Design review of a nanobody against thermostable hemolysin

The target is thermostable hemolysin from Alteromonadales, possibly a single domain of it: MQLLTSSGTIYTVGKGSEEYKSLAKLVSESYLSIHKAHIEPTPDEFVAMQVSNFSKEDFAGAYGVTYPKFGSLFSEKYIDHSIEMIASEFAGTEIVRSQICEIGSFSSFGYKTAAYKLLETLPQILWSKGMKFTLVTLTPVVEKIINKLGYIYHPIGVADISKLPMEQRHKWGSYYDHRPTVFLVDILASAQSTLPLQFGRFNIDVIKINEPVSQKLLSAA

The starting nanobody, numbered sequentially along its chain, is: QVQLVESGGGLVQAGGSLRLSCTASGRDFEILPTAWFRQAPGKEREFLATVFGSRDSKYYMDSVKGRFTISRDKGKNTVYLQMDSLKPEDTAVYYCTANLGNGRGNRYWGQGTQVTVSS

This is the structural model for those sequences.
Amino acid sequence: MQLLTSSGTIYTVGKGSEEYKSLAKLVSESYLSIHKAHIEPTPDEFVAMQVSNFSKEDFAGAYGVTYPKFGSLFSEKYIDHSIEMIASEFAGTEIVRSQICEIGSFSSFGYKTAAYKLLETLPQILWSKGMKFTLVTLTPVVEKIINKLGYIYHPIGVADISKLPMEQRHKWGSYYDHRPTVFLVDILASAQSTLPLQFGRFNIDVIKINEPVSQKLLSAA
Amino acid sequence: QVQLVESGGGLVQAGGSLRLSCTASGRDFEILPTAWFRQAPGKEREFLATVFGSRDSKYYMDSVKGRFTISRDKGKNTVYLQMDSLKPEDTAVYYCTANLGNGRGNRYWGQGTQVTVSS
């Protein structure tokens, strides 16, 4: 029995590359399609999954990573307390701001498998970047997925559209109708839960992959 | 095996009060519930309130701030939600949630308790 497989590599895409521009456009198109939202994502970098589908390389999904270098993270506008203090209370030790990133712009671009594979690898990838916690704002659908994957996460608030500047509220379409919840994710604890799921299944690659791999992937599966 | 049991729901008139309780039980460890969510008919489950940390820091959804109070009794593995000035819009199934162990394990959800606010 021959199985048609699509396999992929997950890697980081920085600002200034053509891939970043393509991913930002795909994310914008995804949010328009799903939520009727007109947003332009500006994360510091994307983590993207790329797959071969016959003779084409396609992005199958991505999420944006934002570091708190010079300002507030987007979801901090929903939270009345210091996210460092909240994270420190959950960790039982001091967590500094540079150890907390934000994940946003999560999209699977029509590939359901990509959503699971990106979320399975997310804690390990962020741990490798020196992160201890990540701030996320999740719809119930994505929250159910990370719960099933064994993420360690804590609800800390609600994404209230009234916290956005009034002129920006219409840009989000139906997104806030889903009552998104703001969570802090414990990255190391989540990586410990998700790492066994990854063993032998994916090649996690933090460098750009440029080659078509259809024949090689079939033999590696 | 972990169980979260909510209680204290029921039928109440608008302007009334209810106190919800959620008690965690399990064989070999202490579990402390930390948050309440609710699910109105035809809607997604949504965050209401959380209590966390050694100082019992508290967060509330804006629409319930001032009317609802979250608290907990660590000795009884119980989280409470005091709901005052109830409105028909508060009609929902109310769920508690907890992490296993010292707050680091998998997240568990209760079965829910119905709150119905009339007129």

All structures and binding effects described here are computed, and none has been tested by experiment.

The first step is Y59T/N99F/N106L/R107Y. In the starting binder, Y59 in CDR2 rests on target H81 and I156. In CDR3, N99 hydrogen-bonds to target H154, N106 grazes target G150 and I152, and R107 lies against target Y153 and P155 while hydrogen-bonding to the Y153 backbone. The variant is predicted to lose much of its affinity. It has no reliable modeled placement, so the loss cannot be traced to a particular contact, and the starting design remains the parent sequence.

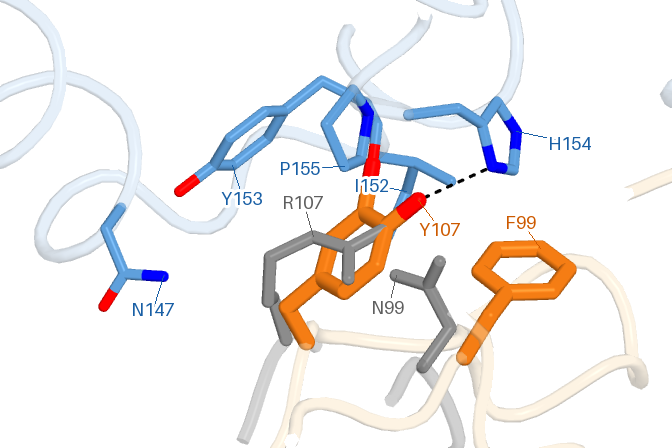
R107Y and N99F near target Y153, H154 and P155, with old side chains gray, new ones orange and target residues blue. Only one of the repeated predictions is pictured each time, with dashes for its possible hydrogen bonds; the text goes by what most predictions agree on, which may be fewer bonds.

Next, F52K/R107L changes the same arginine along with binder F52, a CDR2 residue that sits against target I86, E89 and F90. In the model, the pair renders the binder far less sticky toward the target. The new contacts are uncertain, but lysine plausibly suits this partly hydrophobic patch poorly, and a leucine side chain cannot form hydrogen bonds.

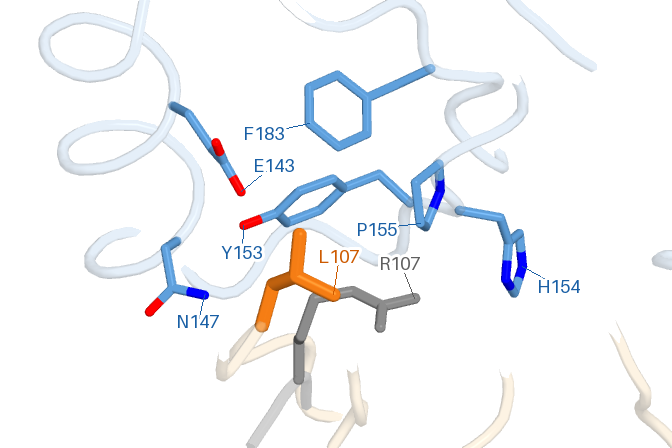
R107L beside target N147, Y153 and P155.

G53Y/R107L combines that leucine with a substitution at binder G53, which only brushes target E89. The predicted outcome is a loss of binding. No dependable complex emerges. The drop is smaller than with F52K/R107L, but neither step isolates the effect of the leucine.

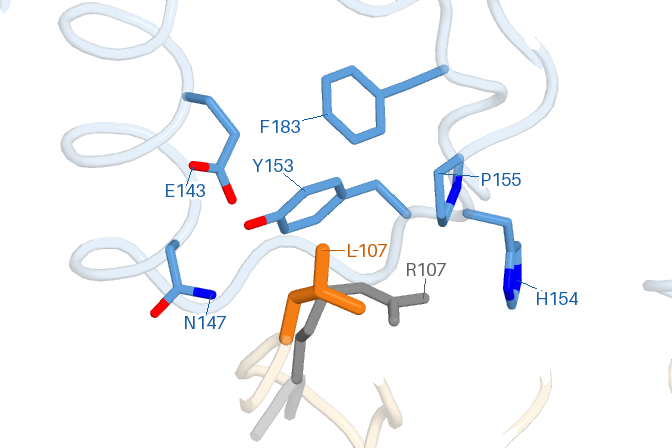
R107L with target E143, Y153, P155 and F183.

N99F alone replaces the binder asparagine that hydrogen-bonds to target H154. With it in place, the target is expected to be engaged far worse than by the parent sequence. The binding geometry is unresolved, though the ring may be too bulky for this spot and cannot keep the hydrogen bond.

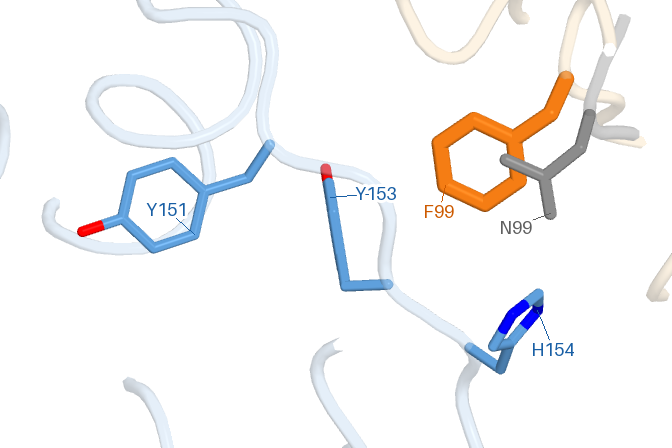
N99F beside target Y151, Y153 and H154.

F52E/N106F alters the binder ring that covers target I86, E89 and F90, and the asparagine at the edge of target G150 and I152. This variant is predicted to lose a great deal of affinity. It cannot be placed with confidence. A carboxylate near target E89 could be repelled, although N106F may share the blame.

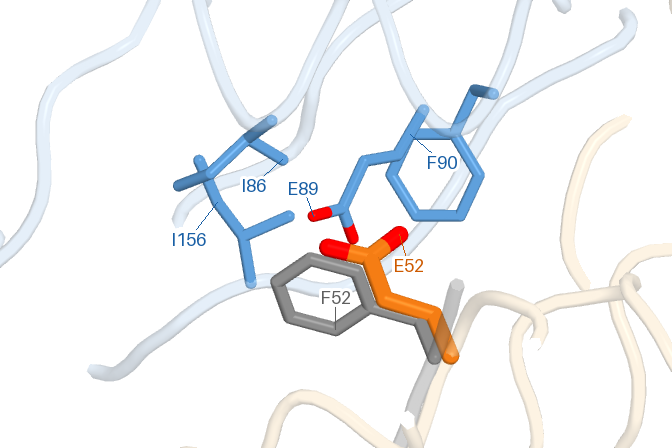
F52E, laid onto the parent's pose, near target I86, E89 and F90.

G103A adds a methyl group to a CDR3 glycine that lightly touches target I152 and H154. The substitution leaves the modeled binder less sticky. There are no trustworthy new contacts to explain this; the loop may need the flexibility or small size of glycine.

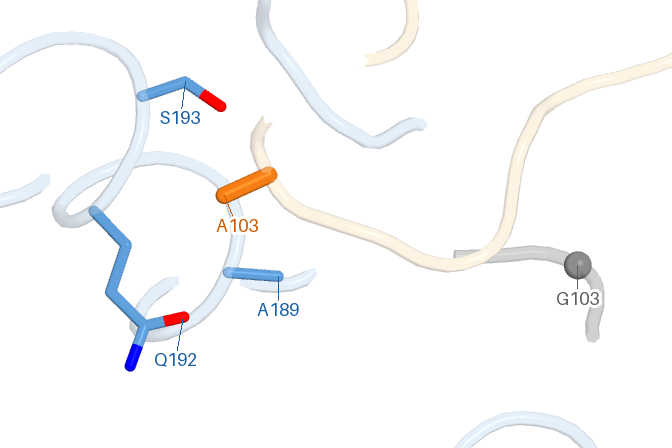
G103A, laid onto the parent's pose, with target A189, Q192 and S193.

In S57T/G105P/N106E/R107M, binder S57 starts with no steady contact, G105 and N106 skim the target around I152, and R107 holds target Y153 and P155. The computed outcome is a large loss of binding. The variant's position is uncertain. Proline could distort CDR3 and methionine lacks the hydrogen-bond donors of arginine, but these effects cannot be separated.

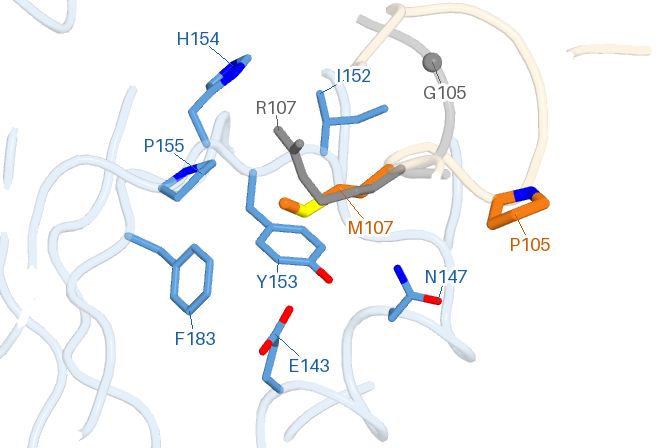
R107M and G105P near target I152, Y153 and P155.

Y59F removes the hydroxyl from the binder tyrosine lying on target H81 and I156. With phenylalanine there, predicted engagement is far poorer than for the parent sequence. The model settles on no clear arrangement, so contacts do not explain why so small a change costs so much.

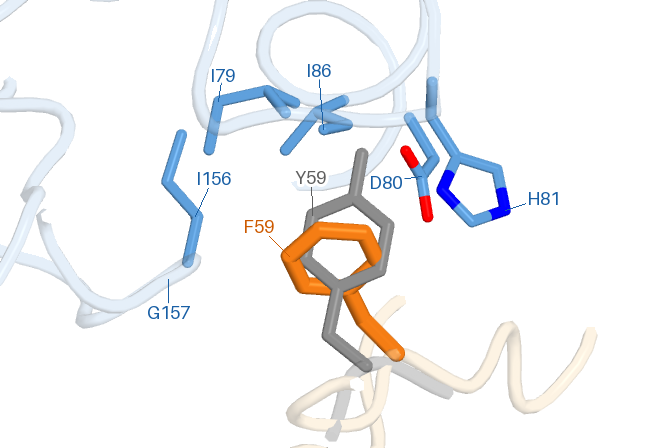
Y59F among target D80, H81, I86 and I156.

R107K exchanges one positive side chain for another where the binder meets target Y153 and P155. The variant is expected to lose affinity sharply. No reliable pose is available, but charge alone appears insufficient here. The reach of arginine and its flat, hydrogen-bonding guanidinium group may both matter.

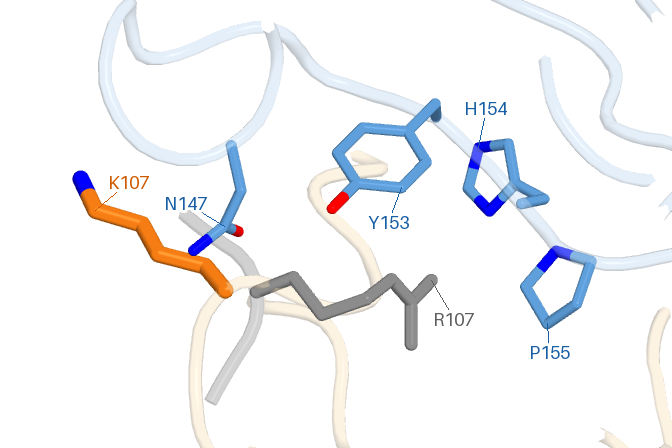
R107K beside target N147, Y153, H154 and P155.

G53F/G101K/G105A/R107M replaces that arginine and three binder glycines: G53 grazes target E89, G101 has no stable partner, and G105 grazes target I152. Together the substitutions make the binder much less sticky in the prediction. Its contacts are unresolved. Losing arginine could be enough, and restricting the loops may add to the cost.

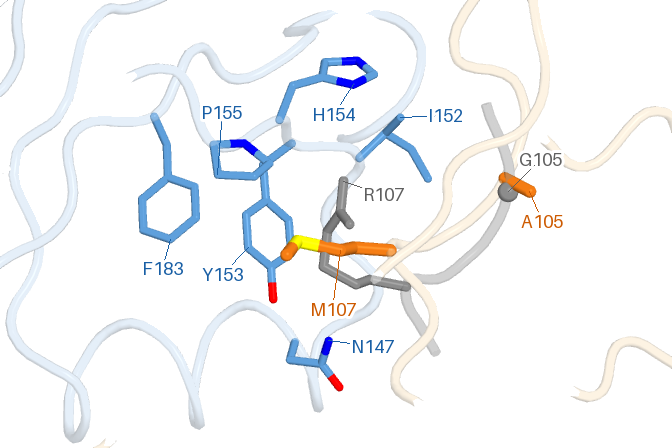
R107M and G105A with target I152, Y153 and P155.

N99S/G103E/N106R/R107L is confined to CDR3, changing the hydrogen-bond partners of target H154 and Y153 and two residues that brush target I152. The predicted outcome is a steep loss of binding. Without a credible complex, no single substitution can be blamed, though the result resembles the other replacements of binder R107.

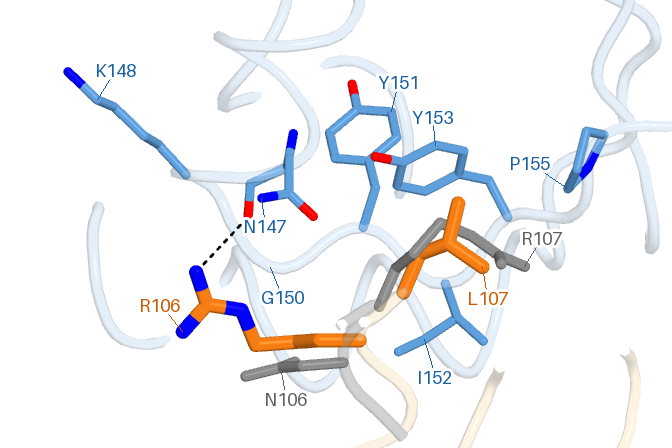
R107L and N106R near target N147, G150, I152 and Y153.

Y59L puts a branched aliphatic side chain in place of the binder ring on target H81 and I156. With leucine there, the target is predicted to be engaged far better, and this variant becomes the parent sequence. L59 keeps both contacts and also reaches target I86. Elsewhere, binder M61 gains packing against target G157, and the backbone of binder R107 hydrogen-bonds to target N147. Binder E44 and E46 lose their packing on target P140 and R179, respectively, while binder D62 no longer sits close to the like-charged target D160. Phenylalanine also lacks the hydroxyl yet fares badly, so the benefit probably comes from the shape of leucine more than from hydrophobicity alone.

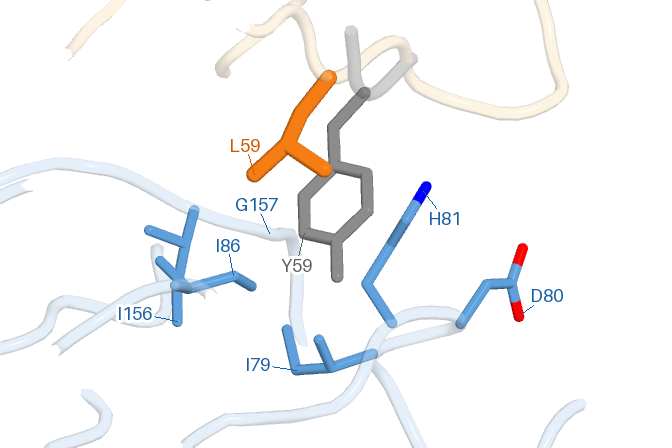
Y59L among target H81, I86 and I156.

On this new parent sequence, F52R replaces the binder ring against target I86, E89 and F90. The variant is predicted to lose much of its affinity. It finds no dependable placement. Any attraction to target E89 apparently fails to make up for the lost aromatic packing.

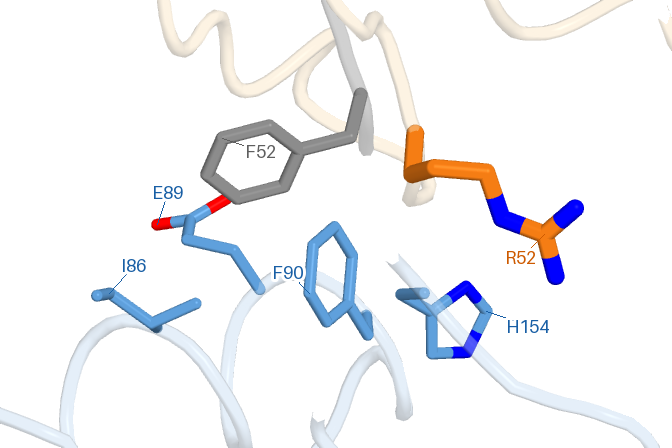
F52R near target I86, E89, F90 and H154.

F52I offers the same target patch a smaller, branched hydrophobic side chain. In the model, it renders the binder far less sticky. I52 still touches target I86 and F90 but no longer E89. Binder R107 gains packing on target P155, while binder M61 loses target G157 and binder D62 again approaches target D160. The patch seems to need the broad, flat face of phenylalanine.

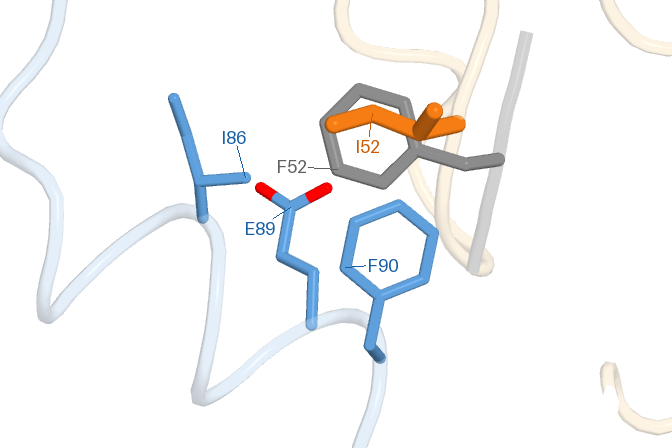
F52I against target I86, E89 and F90.

S57T/L59Y/G103E/R107M includes a return to tyrosine at binder position 59. In the parent sequence, S57 now hydrogen-bonds to target E89, L59 contacts target H81, I86 and I156, G103 skims target I152, and R107 holds target N147 and Y153. The computed outcome is a large loss of binding. The new interface is undefined, but undoing Y59L and removing the arginine are both likely costs.

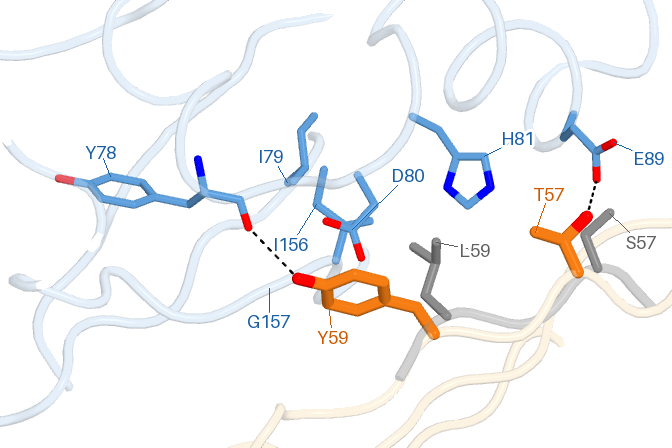
L59Y and S57T with target H81, E89 and I156.

N106I/R107N changes neighbors in CDR3: N106 barely reaches target N147 and G150, while R107 hydrogen-bonds to target N147 and Y153. With both in place, modeled engagement is far worse than for the parent sequence. Binder I106 now lies on target Y153 and P155 and bonds through its backbone to target N147, to which binder N107 also hydrogen-bonds. Binder E44 regains target P140, but binder M61 leaves target G157 and binder D62 nears target D160. The loop appears to shift, and its new contacts may not repay the lost bond to the target Y153 backbone.

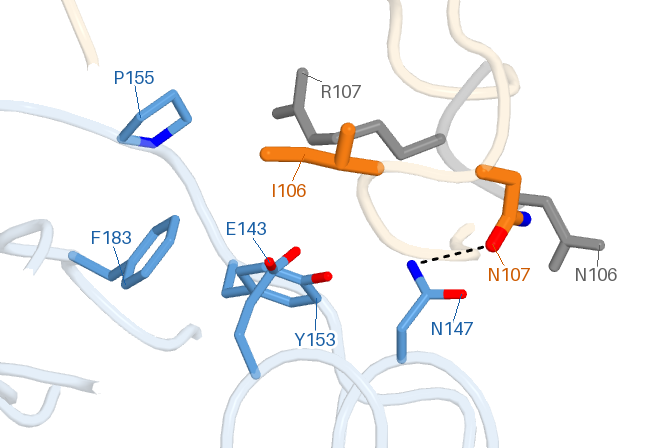
N106I and R107N near target N147, Y153 and P155, with the old binder laid onto the new pose.

P33A/N99S/G101R/N106R changes lightly engaged binder residues. P33 in CDR1 and G101 have no steady contact, N99 now only brushes target Y153 and H154, and N106 grazes target N147 and G150. The variant is predicted to gain affinity and becomes the parent sequence. Binder A33 packs against target F90 and H154, and binder S99 hydrogen-bonds to target H154 and the Y153 backbone. Of the new arginines, R101 has no stable partner and R106 only skims target N147, Y151 and I152. Smaller residues may let the binder settle around target H154, although no substitution is isolated. N99S and N106R also appeared in an earlier losing combination, which shows how little a group reveals about its members.

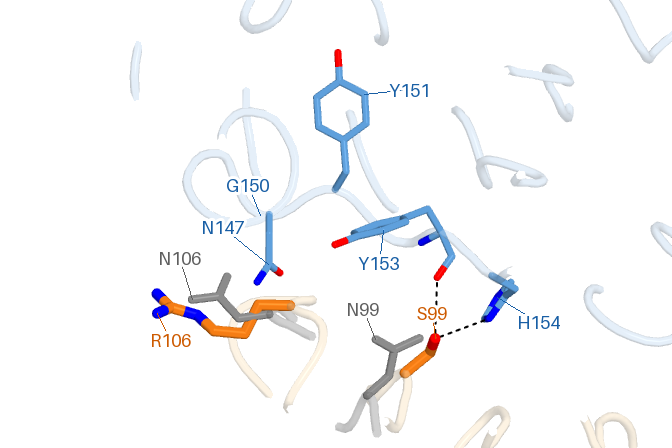
N106R and N99S near target N147, Y151, Y153 and H154.

T34A/S57T changes binder T34, which has no consistent contact, and binder S57, which both touches and hydrogen-bonds to target E89. The pair renders the modeled binder stickier and is carried forward. Binder T57 keeps the hydrogen bond without the packing, and binder A34 just reaches target H154. Binder F52 adds contact with target H154, and binder W109 packs against and hydrogen-bonds to target E143. Meanwhile, binder A33 loses target F90 and binder S99 loses its hydrogen bonds. The gain may reflect a resettling of the interface, and neither substitution can be credited alone.

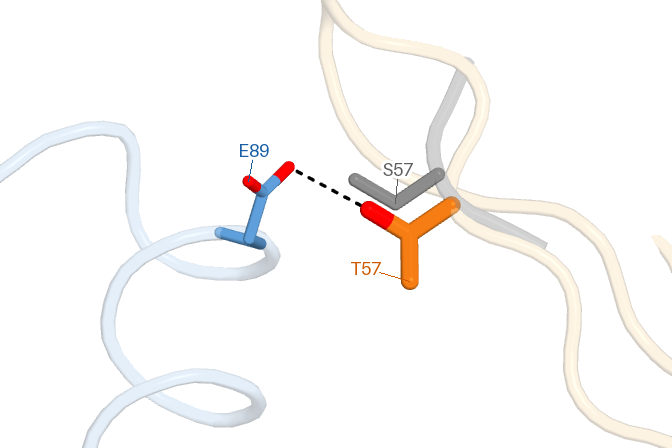
S57T beside target E89.

The best design overall carries P33A/T34A/S57T/Y59L/N99S/G101R/N106R and is predicted to bind far better than the start, with a confidently modeled interface. Its sequence is: QVQLVESGGGLVQAGGSLRLSCTASGRDFEILAAAWFRQAPGKEREFLATVFGSRDTKLYMDSVKGRFTISRDKGKNTVYLQMDSLKPEDTAVYYCTASLRNGRGRRYWGQGTQVTVSS

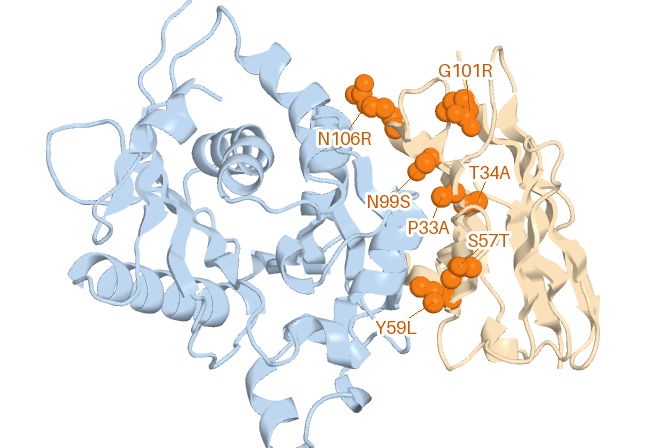
The whole final complex, with the target pale blue, the binder pale orange and side chains that differ from the start as orange spheres.

The predictions favor a binder that covers the target strand from I152 to V158 and the nearby patch of H81, I86, E89 and F90. Arginine is preferred at binder position 107, where it lies along target Y153, H154 and P155 and hydrogen-bonds to N147, H154 and the Y153 backbone. Binder position 52 favors phenylalanine against target I86, E89, F90 and H154. Position 59 favors leucine against target H81 and I156, the only gain tied to a single substitution.

Small side chains at binder positions 33, 34 and 99, threonine at 57 and arginine at 101 and 106 are supported only in combination. Several untested binder residues also carry the modeled interface: F37, F47 and M61 supply hydrophobic packing along target P155 to V158, T50 and W109 hydrogen-bond to target H154 and E143, and E46, R55, D62 and K65 form salt bridges with target R179, E89, K163 and D80, respectively. Binder D62 also sits near the like charges of target D80 and D160, a possible liability.

On the binder, the predictions argue against replacing R107, even with lysine, and against a charged residue or isoleucine at 52, an aromatic ring at 59, a bulky ring at 99 and the loss of glycine at 103.